The target was a YARHG domain-containing protein from Prolixibacteraceae.

Target sequence: MRKIILFICMALGLVHQGWGQNKSIDSLRIAFDQCYGLDVILTNGKKYFPDSTPVVGHPYWKSKETFLGSLTISGRTFMNQQLKYELNKQQFVLFYTNYNGQPCQIILNNTAIDSVRTGDCLFVPNKNPDIHQPFIQLISTGNLTCYIVWNKELNLNTMGATAGYEYTKDYSRYYLTYKGSDYRFKNKSSFLGVFNRKEKVSIRKYISSNGLKFKRMADNDLKKLIRFCEQTLI

Starting minibinder: SSAEERRLIQVAYDTLDAIAKIAHSREALARGDRRRARRLAEEAMAFIRQGKRRTRGLRPPLSRLFRRALNMLERRARRQLRRI

Backbone model:
């Protein structure tokens, strides 16, 4: 209770010094999260127990390692959170160190998550009822919206004498939302198929001029492509 | 109690988030980004209204302390909105 009052007094003191103290205000907010953010985040979380059975690979998005991200829960953003995105079970896991210095982990409540941001990647709840995954990676939003649906599967490997379970590599599906309909694309042809003849002409020229390859397109290049396409719409 | 401290933490977050949103709204306006400035000030007002409702779950003198702080922040947020 006393610490909370001290934080409020410090914050109000910064306000009285003038509104030009944005870095100090942001630092104070981050320090408050270090003390109390976990109490808010854990309200509906469940203890996470990693699989103890022998499994080849891992269930996580991109890497076995945690990523640093911003977690928005019930309208509140908690920065500098250590997270994993478990694609097989479609859940975010928070990793933290308790007061004894021991590593701890919880499964976050999917219905409470408004977003997860890590670097340029933004994950938000899926609003398309035809897609079973609860989260999407949002690339761009507007009159033309582009997003990615991530998945992993756990397969039984029966090859050889060491049969066991194996996680697949990251599986991704790409979508456009245009005029209220969602279109899956996986190559230049399926991407262009969303647009009319006039739109296709300038979009095809942009793809060629920028050397864009749908097999290996970086997220930022895709975002720029979508923004260009949006400008060609009526 | 644990419940009382949780309620206090929630009101403190409302207060700190309102402060941060007002500060960033003023910075956005100074840079000429009027849409962002308005959005941030409106978000601050939402936190202020939420915080005022949540002060009802606090004991005096804490409820009065935070209500005074949130009333002051409301005046600052309304002033910011008039400038935008």
């Amino acid at each position: 209770m006393r610490k909370i009052i001290l934080f409020i007094c410090m914050a109000l003191g910064l306000v009285h010094q003038g509104w030009g103290q944005n870095k100090s205000i942001d630092s104070l907010r981050i320090a408050f999260d270090q003390c109390y953010g976990l109490d808010v985040i854990l309200t509906n979380g469940k203890k996470y127990f990693p699989d103890s059975t022998p499994v080849v690979g891992h269930p996580y998005w991109k890497s076995k390692e945690t990523f640093l991200g911003s977690l928005t829960i019930s309208g509140r953003t908690f920065m500098n959170q250590q997270l994993k995105y478990e694609l097989n079970k479609q859940q975010f896991v928070l990793f933290y160190t308790n007061y004894n210095g021991q590593p701890c982990q919880i499964i976050l409540n999917n219905t409470a998550i408004d977003s997860v941001r890590t670097g340029d990647c933004l994950f938000v709840p899926n609003k398309n009822p035809d897609i079973h995954q609860p989260f999407i990676q949002l690339i761009s939003t507007g009159n033309l919206t582009c997003y990615i649906v991530w998945n992993k599967e756990l397969n039984l490997n029966t090859m050889g004498a060491t049969a066991g379970y194996e996680y697949t590599k990251d599986y991704s599906r790409y979508y456009l939302t245009y005029k209220g309909s969602d279109y899956r694309f996986k190559n230049k042809s399926s991407f262009l198929g969303v647009f009319n003849r006039k739109e296709k002409v300038s979009i095809r020229k942009y793809i060629s001029s920028n050397g864009l390859k749908f097999k290996r397109m970086a997220d930022n290049d895709l975002k720029k492509l979508i923004r260009f396409c949006e400008q060609t719409l009526i | 109690s644990s419940a009382e401290e949780r309620r206090l933490i929630q009101v403190a977050y409302d207060t700190l988030d309102a402060i941060a949103k007002i500060a960033h709204s003023r910075e956005a306006l100074a840079r000429g980004d009027r849409r962002r400035a308005r959005r941030l000030a409106e978000e601050a007002m939402a936190f202020i209204r939420q915080g005022k409702r949540r002060t009802r779950g606090l004991r005096p003198p804490l409820s009065r302390l935070f209500r005074r702080a949130l009333n002051m922040l409301e005046r600052r947020a309304r002033r910011q909105l008039r400038r935008i």

All structures and effects on binding described here came from computation, not from experiments.

Once I9V and I19F were made in the starting binder, the first reference, the predicted interaction was severely undermined. Binder Ile9 had rested on target Phe32 and Tyr36, and Ile19 on target Ala11, Val15 and Ile25. Valine may have left a gap, or phenylalanine crowded its neighbours, but no reliable pose emerged to show which.

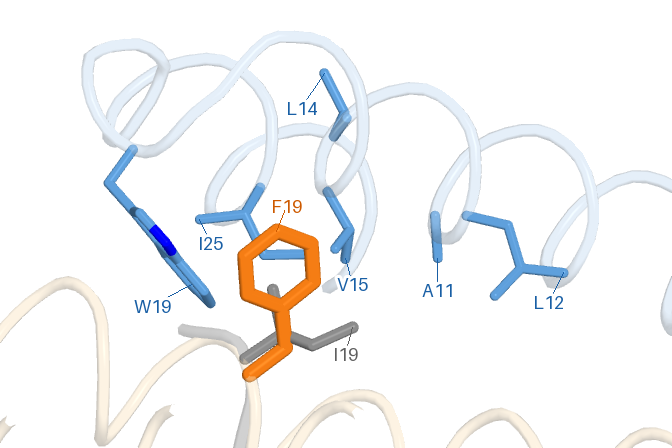
I19F near target Ala11, Val15 and Ile25, with the old side chain gray, the new one orange and target residues blue. Here and below, any dashes link polar atoms that lie close in one sampled model; some don't hold up in repeat predictions, and the text doesn't count them.

The prediction for E27N with L62W was greatly impaired binding. In the reference, binder Glu27 hydrogen-bonded to target Asn22, and Leu62 lay against target Ile5. Asparagine has less reach than glutamate and tryptophan needs much more room than leucine, but the complex was too uncertain to test either explanation.

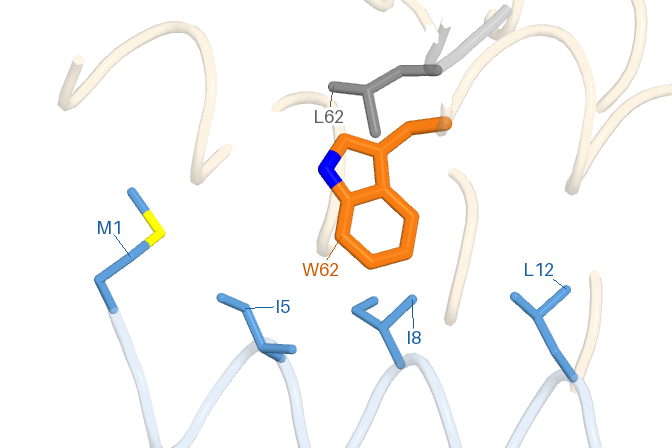
L62W with target Met1, Ile5, Ile8 and Leu12.

The binder was next altered by E27K and L62K, and its modelled grip stayed about the same. Binder Lys27 only grazed target Asn22, giving up the hydrogen bond, while Lys62 packed on target Met1 instead of Ile5. Lysine's flexible hydrocarbon stem may have stood in for leucine. The starting binder remained the reference.

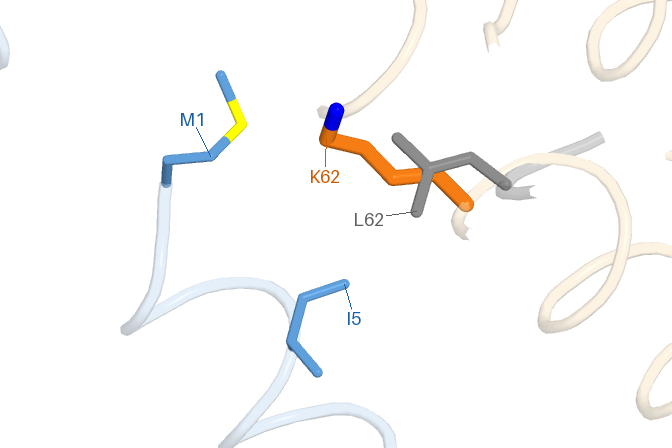
L62K with target Met1 and Ile5.

With L16A and R26Y, the computed interaction was badly weakened. Binder Leu16 had sat against target Ile8 and Phe32, and Arg26 against target Trp19. Alanine probably could not fill leucine's space, though without a dependable pose the tyrosine could not be cleared either.

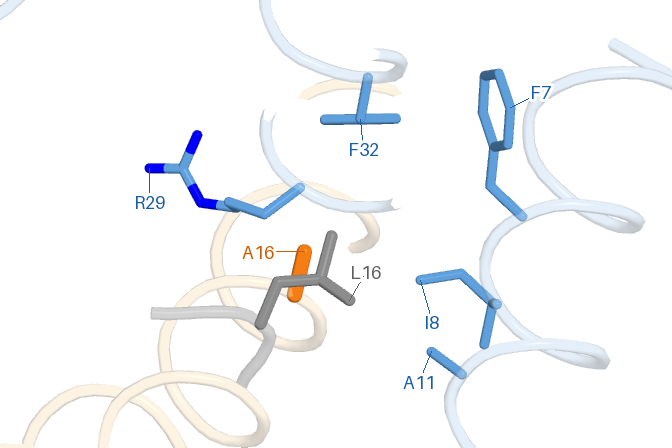
L16A with target Ile8, Arg29 and Phe32.

For F47D with K52R, the model gave improved binding. Binder Phe47, on the second helix, had made no lasting target contact, whereas Asp47 formed a salt bridge with target Arg76. Position 52 stayed out of steady contact with either side chain.

Elsewhere, binder Lys21 gained packing and a backbone hydrogen bond at target Thr77. Binder Tyr13 picked up target Asp39 but lost its bond to Asp33, and binder Phe66 left target Ile5. The new charge pair was a plausible cause, although the edits were not tested separately. Both were carried forward in the new reference.

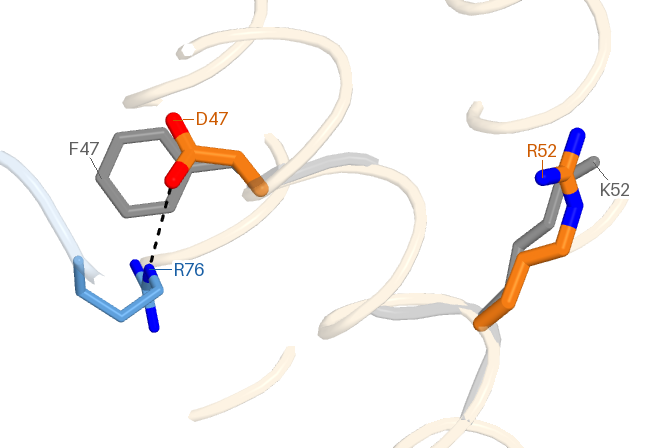
F47D and K52R with target Arg76, the old binder overlaid on the new pose.

K21R and R76H loosened the predicted grip. Binder Arg21 still touched target Thr77, but lacked lysine's backbone hydrogen bond there and its packing on target Met79. The binder's own Arg76, on the third helix, had bonded to target His16 and the backbone of Val15, which histidine scarcely reached. Binder Glu4 and Glu43 also lost contacts. Keeping a positive charge or a polar group did not seem enough to preserve hydrogen-bond geometry.

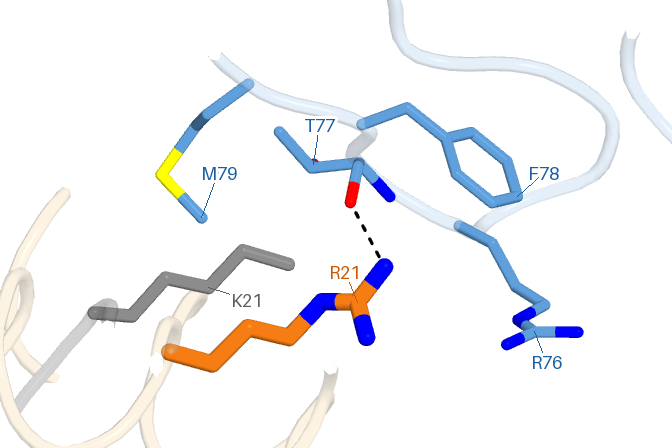
K21R with target Arg76, Thr77, Phe78 and Met79.

After L8F and H24Y, the modelled interaction was much weaker. Binder Phe8 kept leucine's contacts with target Met1 and Ile4 and added Ile5. Binder Tyr24 retained the bond to target Asp26 and the packing on Met79, but lost histidine's contact with Asn22. Binder Lys21 also came near the like-charged target Arg76. The larger rings may have fitted poorly, though these modest changes did not fully explain the drop.

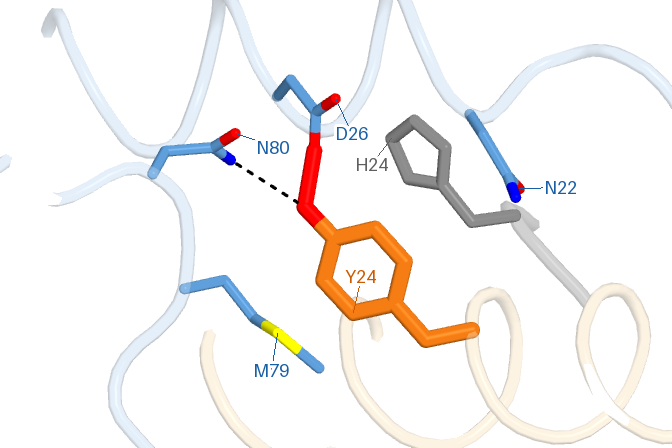
H24Y with target Asn22, Asp26, Met79 and Asn80.

Predicted binding for L8Q with E27D was impaired. Binder Gln8 only brushed target Ile4, where leucine had packed on both Met1 and Ile4, and the shorter Asp27 lost the hydrogen bond to target Asn22. Binder Glu4 also left target Met1. A polar amide was probably a poor match for the greasy start of the target chain.

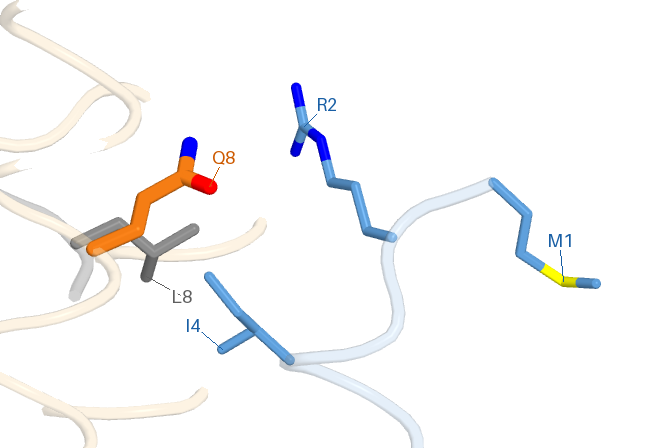
L8Q with target Met1, Arg2 and Ile4.

The next design combined L8F and E27K, and its computed hold was looser. Binder Phe8 again reached target Ile5, Lys27 hardly met target Asn22, and binder Lys21 again approached target Arg76. Since E27K had been tolerated earlier, suspicion fell on the phenylalanine, although that comparison involved a different reference and partner edit.

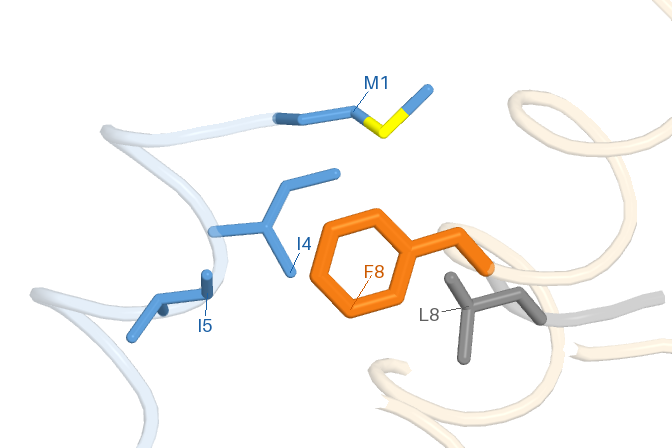
L8F with target Met1, Ile4 and Ile5.

Once A12S and Y13G were in place, the predicted interaction was weakened. Binder Ser12 kept alanine's contact with target Phe32 and added Ile8. Binder Tyr13 had packed on target Phe32 and Asp39 and bonded to the backbone of Gly37 and Leu38, and glycine gave up nearly all of this.

The pose shifted, with binder Glu5 and Ile9 meeting target Tyr99 and binder Lys21 leaving target Thr77. Tyrosine's ring and hydroxyl had probably helped hold the first helix in position, and glycine also tends to destabilize helices.

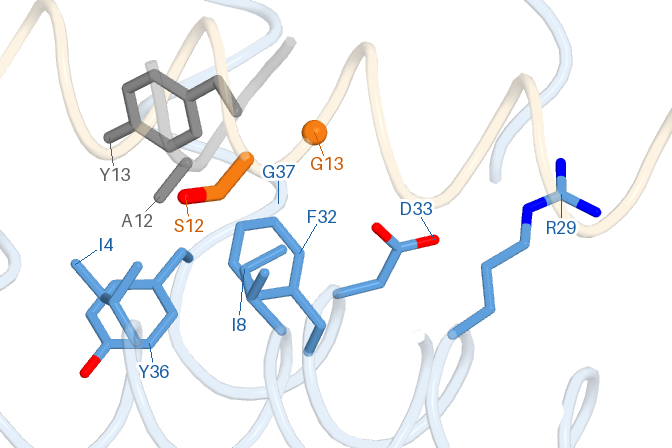
Y13G and A12S with target Ile8, Phe32, Tyr36 and Gly37.

E4M with L16I gave sharply impaired binding in the model. Binder Met4 lost glutamate's contact with target Met1, while Ile16 touched the same target residues as leucine: Ile8, Arg29 and Phe32. The contacts hardly explained so large a loss. Isoleucine branches closer to the backbone, which may have suited this helical site less well.

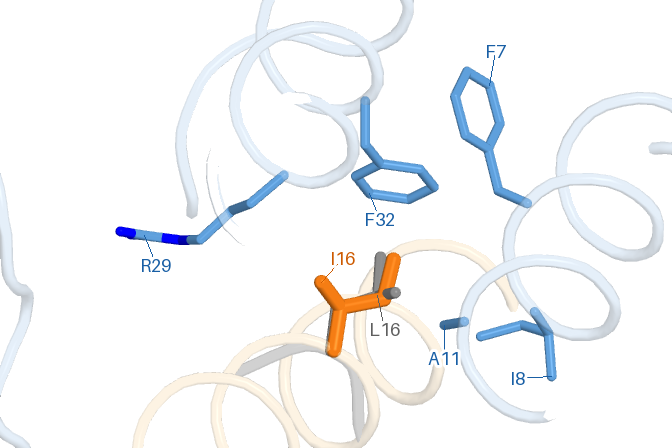
L16I with target Ile8, Arg29 and Phe32.

The binder then received H24L and D47W, and its predicted grip slackened greatly. Neither new side chain kept a steady target contact. Binder His24's contacts with target Asn22, Asp26 and Met79 vanished, as did Asp47's salt bridge to target Arg76. Binder Tyr13 moved from target Asp39 toward Asp33 and Tyr36, and Lys21 lost its bond to target Thr77. Hydrophobic groups apparently could not replace these polar pairings.

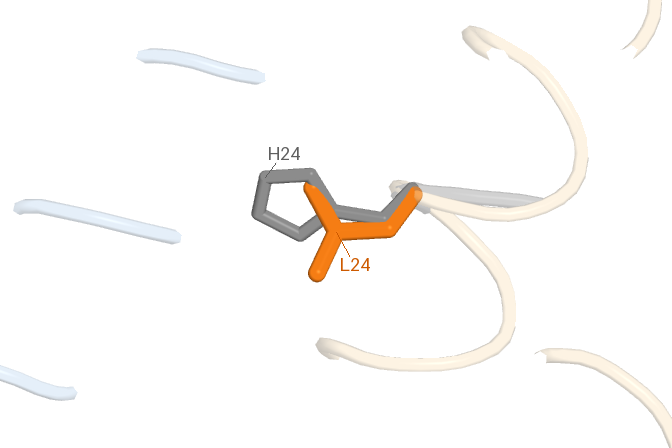
H24L, with the old binder overlaid on the new pose and no target residue near enough to draw.

With A23L and R26I, the computed interaction was strengthened. Binder Ala23 had only skimmed target Val15, Asn22 and Ile25, whereas leucine settled against target Leu14, Gly18, Gln21 and Ile25. At binder position 26, arginine's hydrogen bond to the backbone of target Val15 gave way to isoleucine packing on Gly18 and Trp19.

Binder Ala20 also reached target Ile25, and the His24 backbone bonded to target Asn22. Filling this largely nonpolar patch probably outweighed the costs, which included binder Asp17 approaching target Asp39. Neither edit could be credited alone, and both were kept in the new reference.

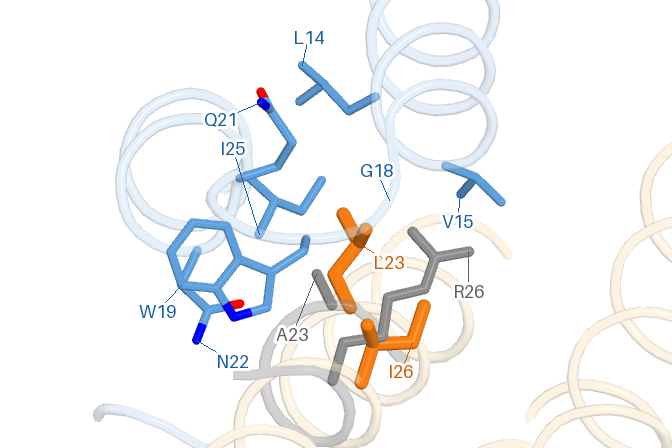
A23L and R26I with target Leu14, Gly18, Trp19, Gln21 and Ile25.

The modelled result for L8F with E27M was far poorer binding. Binder Phe8 touched only target Met1 and Ile4, as leucine had, and Met27 traded the hydrogen bond with target Asn22 for packing on Trp19. The first helix picked up target Val40, Thr43 and Tyr99, while binder Tyr13 lost its bonds to the backbone of target Tyr36 and Leu38. The new contacts seemed a poor exchange for those bonds.

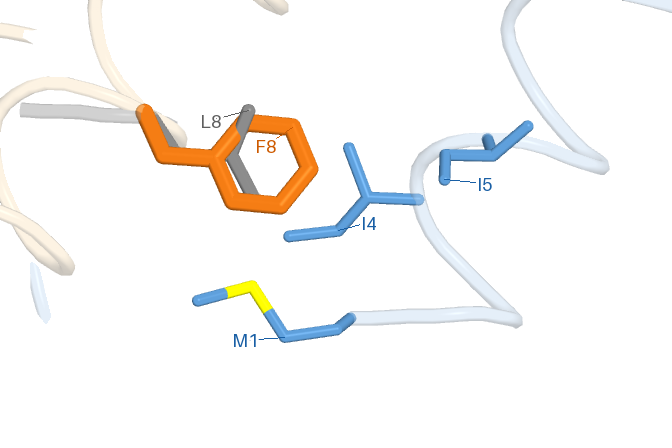
L8F with target Met1, Ile4 and Ile5, the old binder overlaid on the new pose.

H24R and L73V left the predicted grip much looser. Binder Arg24 made a salt bridge with target Asp26, but lost histidine's side-chain bond to Asn22 and its packing on Met79. Binder Leu73 had covered target Leu12 and Val15, while valine just grazed Leu12. Binder Tyr13 again lost its bonds to target Tyr36 and Leu38. The salt bridge apparently could not make up for the poorer fit.

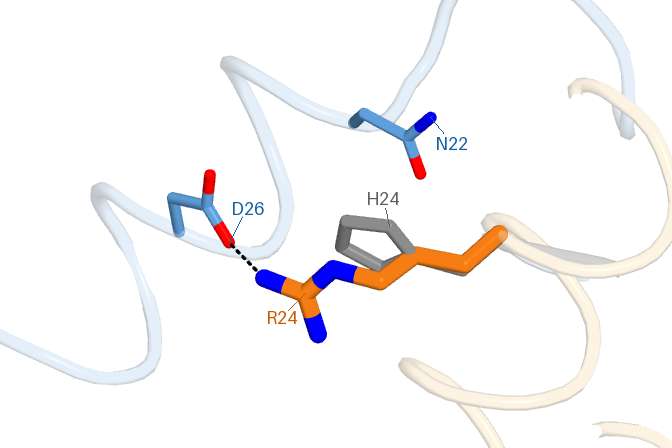
H24R with target Asn22 and Asp26, the old binder overlaid on the new pose.

Once L16R and L62F were introduced, the computed interaction was heavily undermined, and no trustworthy pose remained. Binder Leu16 had packed on target Ile8 and Phe32, and Leu62 on target Met1. Burying arginine's charge against nonpolar residues would be costly, and a rigid ring at 62 may have added to the problem.

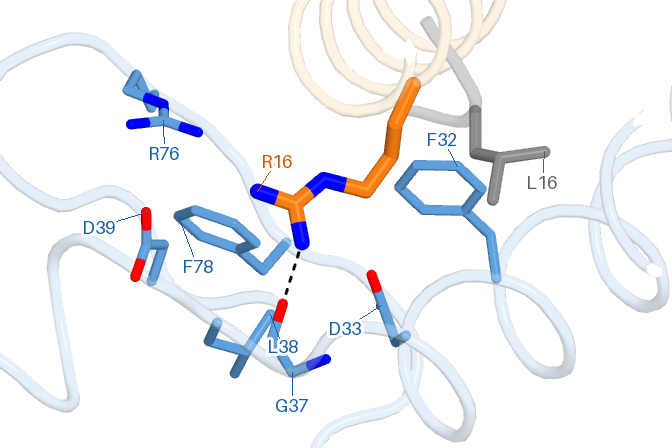
L16R with target Phe32, Asp33, Leu38 and Asp39.

For D17A with Q50E, predicted binding was strongly impaired. Alanine relieved binder Asp17's repulsion with target Asp39, but removed its salt bridge to target Arg29. Binder Gln50 had bonded to and packed on target Arg76, yet glutamate scarcely touched it despite the complementary charge. Binder Tyr13 also lost its bonds to the backbone of target residues 36 to 38. The lost pairings probably mattered more than the relieved repulsion.

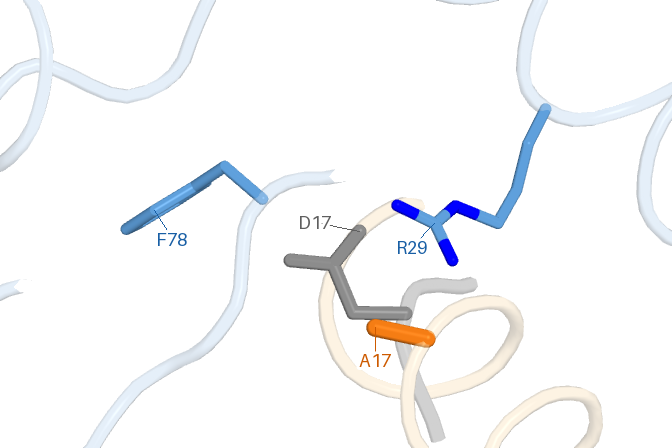
D17A with target Arg29 and Phe78.

The best design overall carried F47D, K52R, A23L and R26I. It was predicted to bind far better than the starting binder, with a confidently modelled interface.

Final sequence: SSAEERRLIQVAYDTLDAIAKILHSIEALARGDRRRARRLAEEAMADIRQGRRRTRGLRPPLSRLFRRALNMLERRARRQLRRI

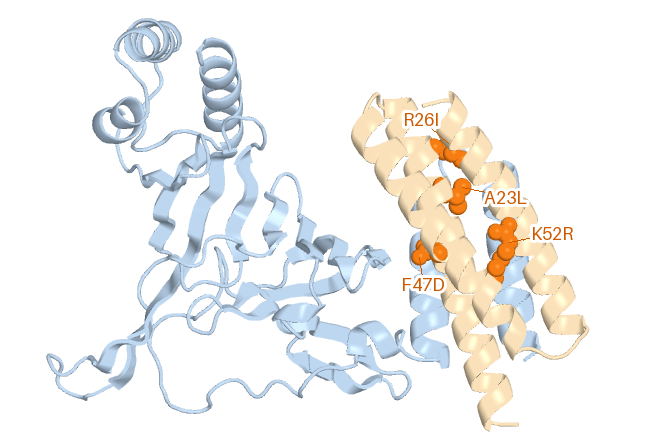
The final complex, with the target pale blue, the binder pale orange and the changed side chains as orange spheres.

Because edits came in pairs, the preferences at single positions remained inferences. The predictions favored a mostly aliphatic face on the binder's first helix: Leu8 against target Met1 and Ile4, Ile9 and Leu16 around target Phe32, Ile19 against target Val15 and Ile25, and Leu23 and Ile26 around target Gly18 and Trp19. On the third helix, binder Phe66 and Leu73 covered target Ile5, Ile8, Leu12 and Val15.

Around that core, they favored specific polar partners: binder Tyr13 for the backbone of target residues 36 to 38, Asp17 for target Arg29, Lys21 for target Thr77, His24 for target Asn22 and Asp26, and Gln50 for target Arg76. Binder Asp47 arrived with an improvement, although its salt bridge was not among the final contacts. Binder positions 27 and 62 tolerated lysine when changed together.

The predictions argued against aromatic rings at binder positions 8, 19, 26 and 62, against shortening 9, 13 or 73, and against replacing Leu16 or His24, even with side chains that looked chemically suitable.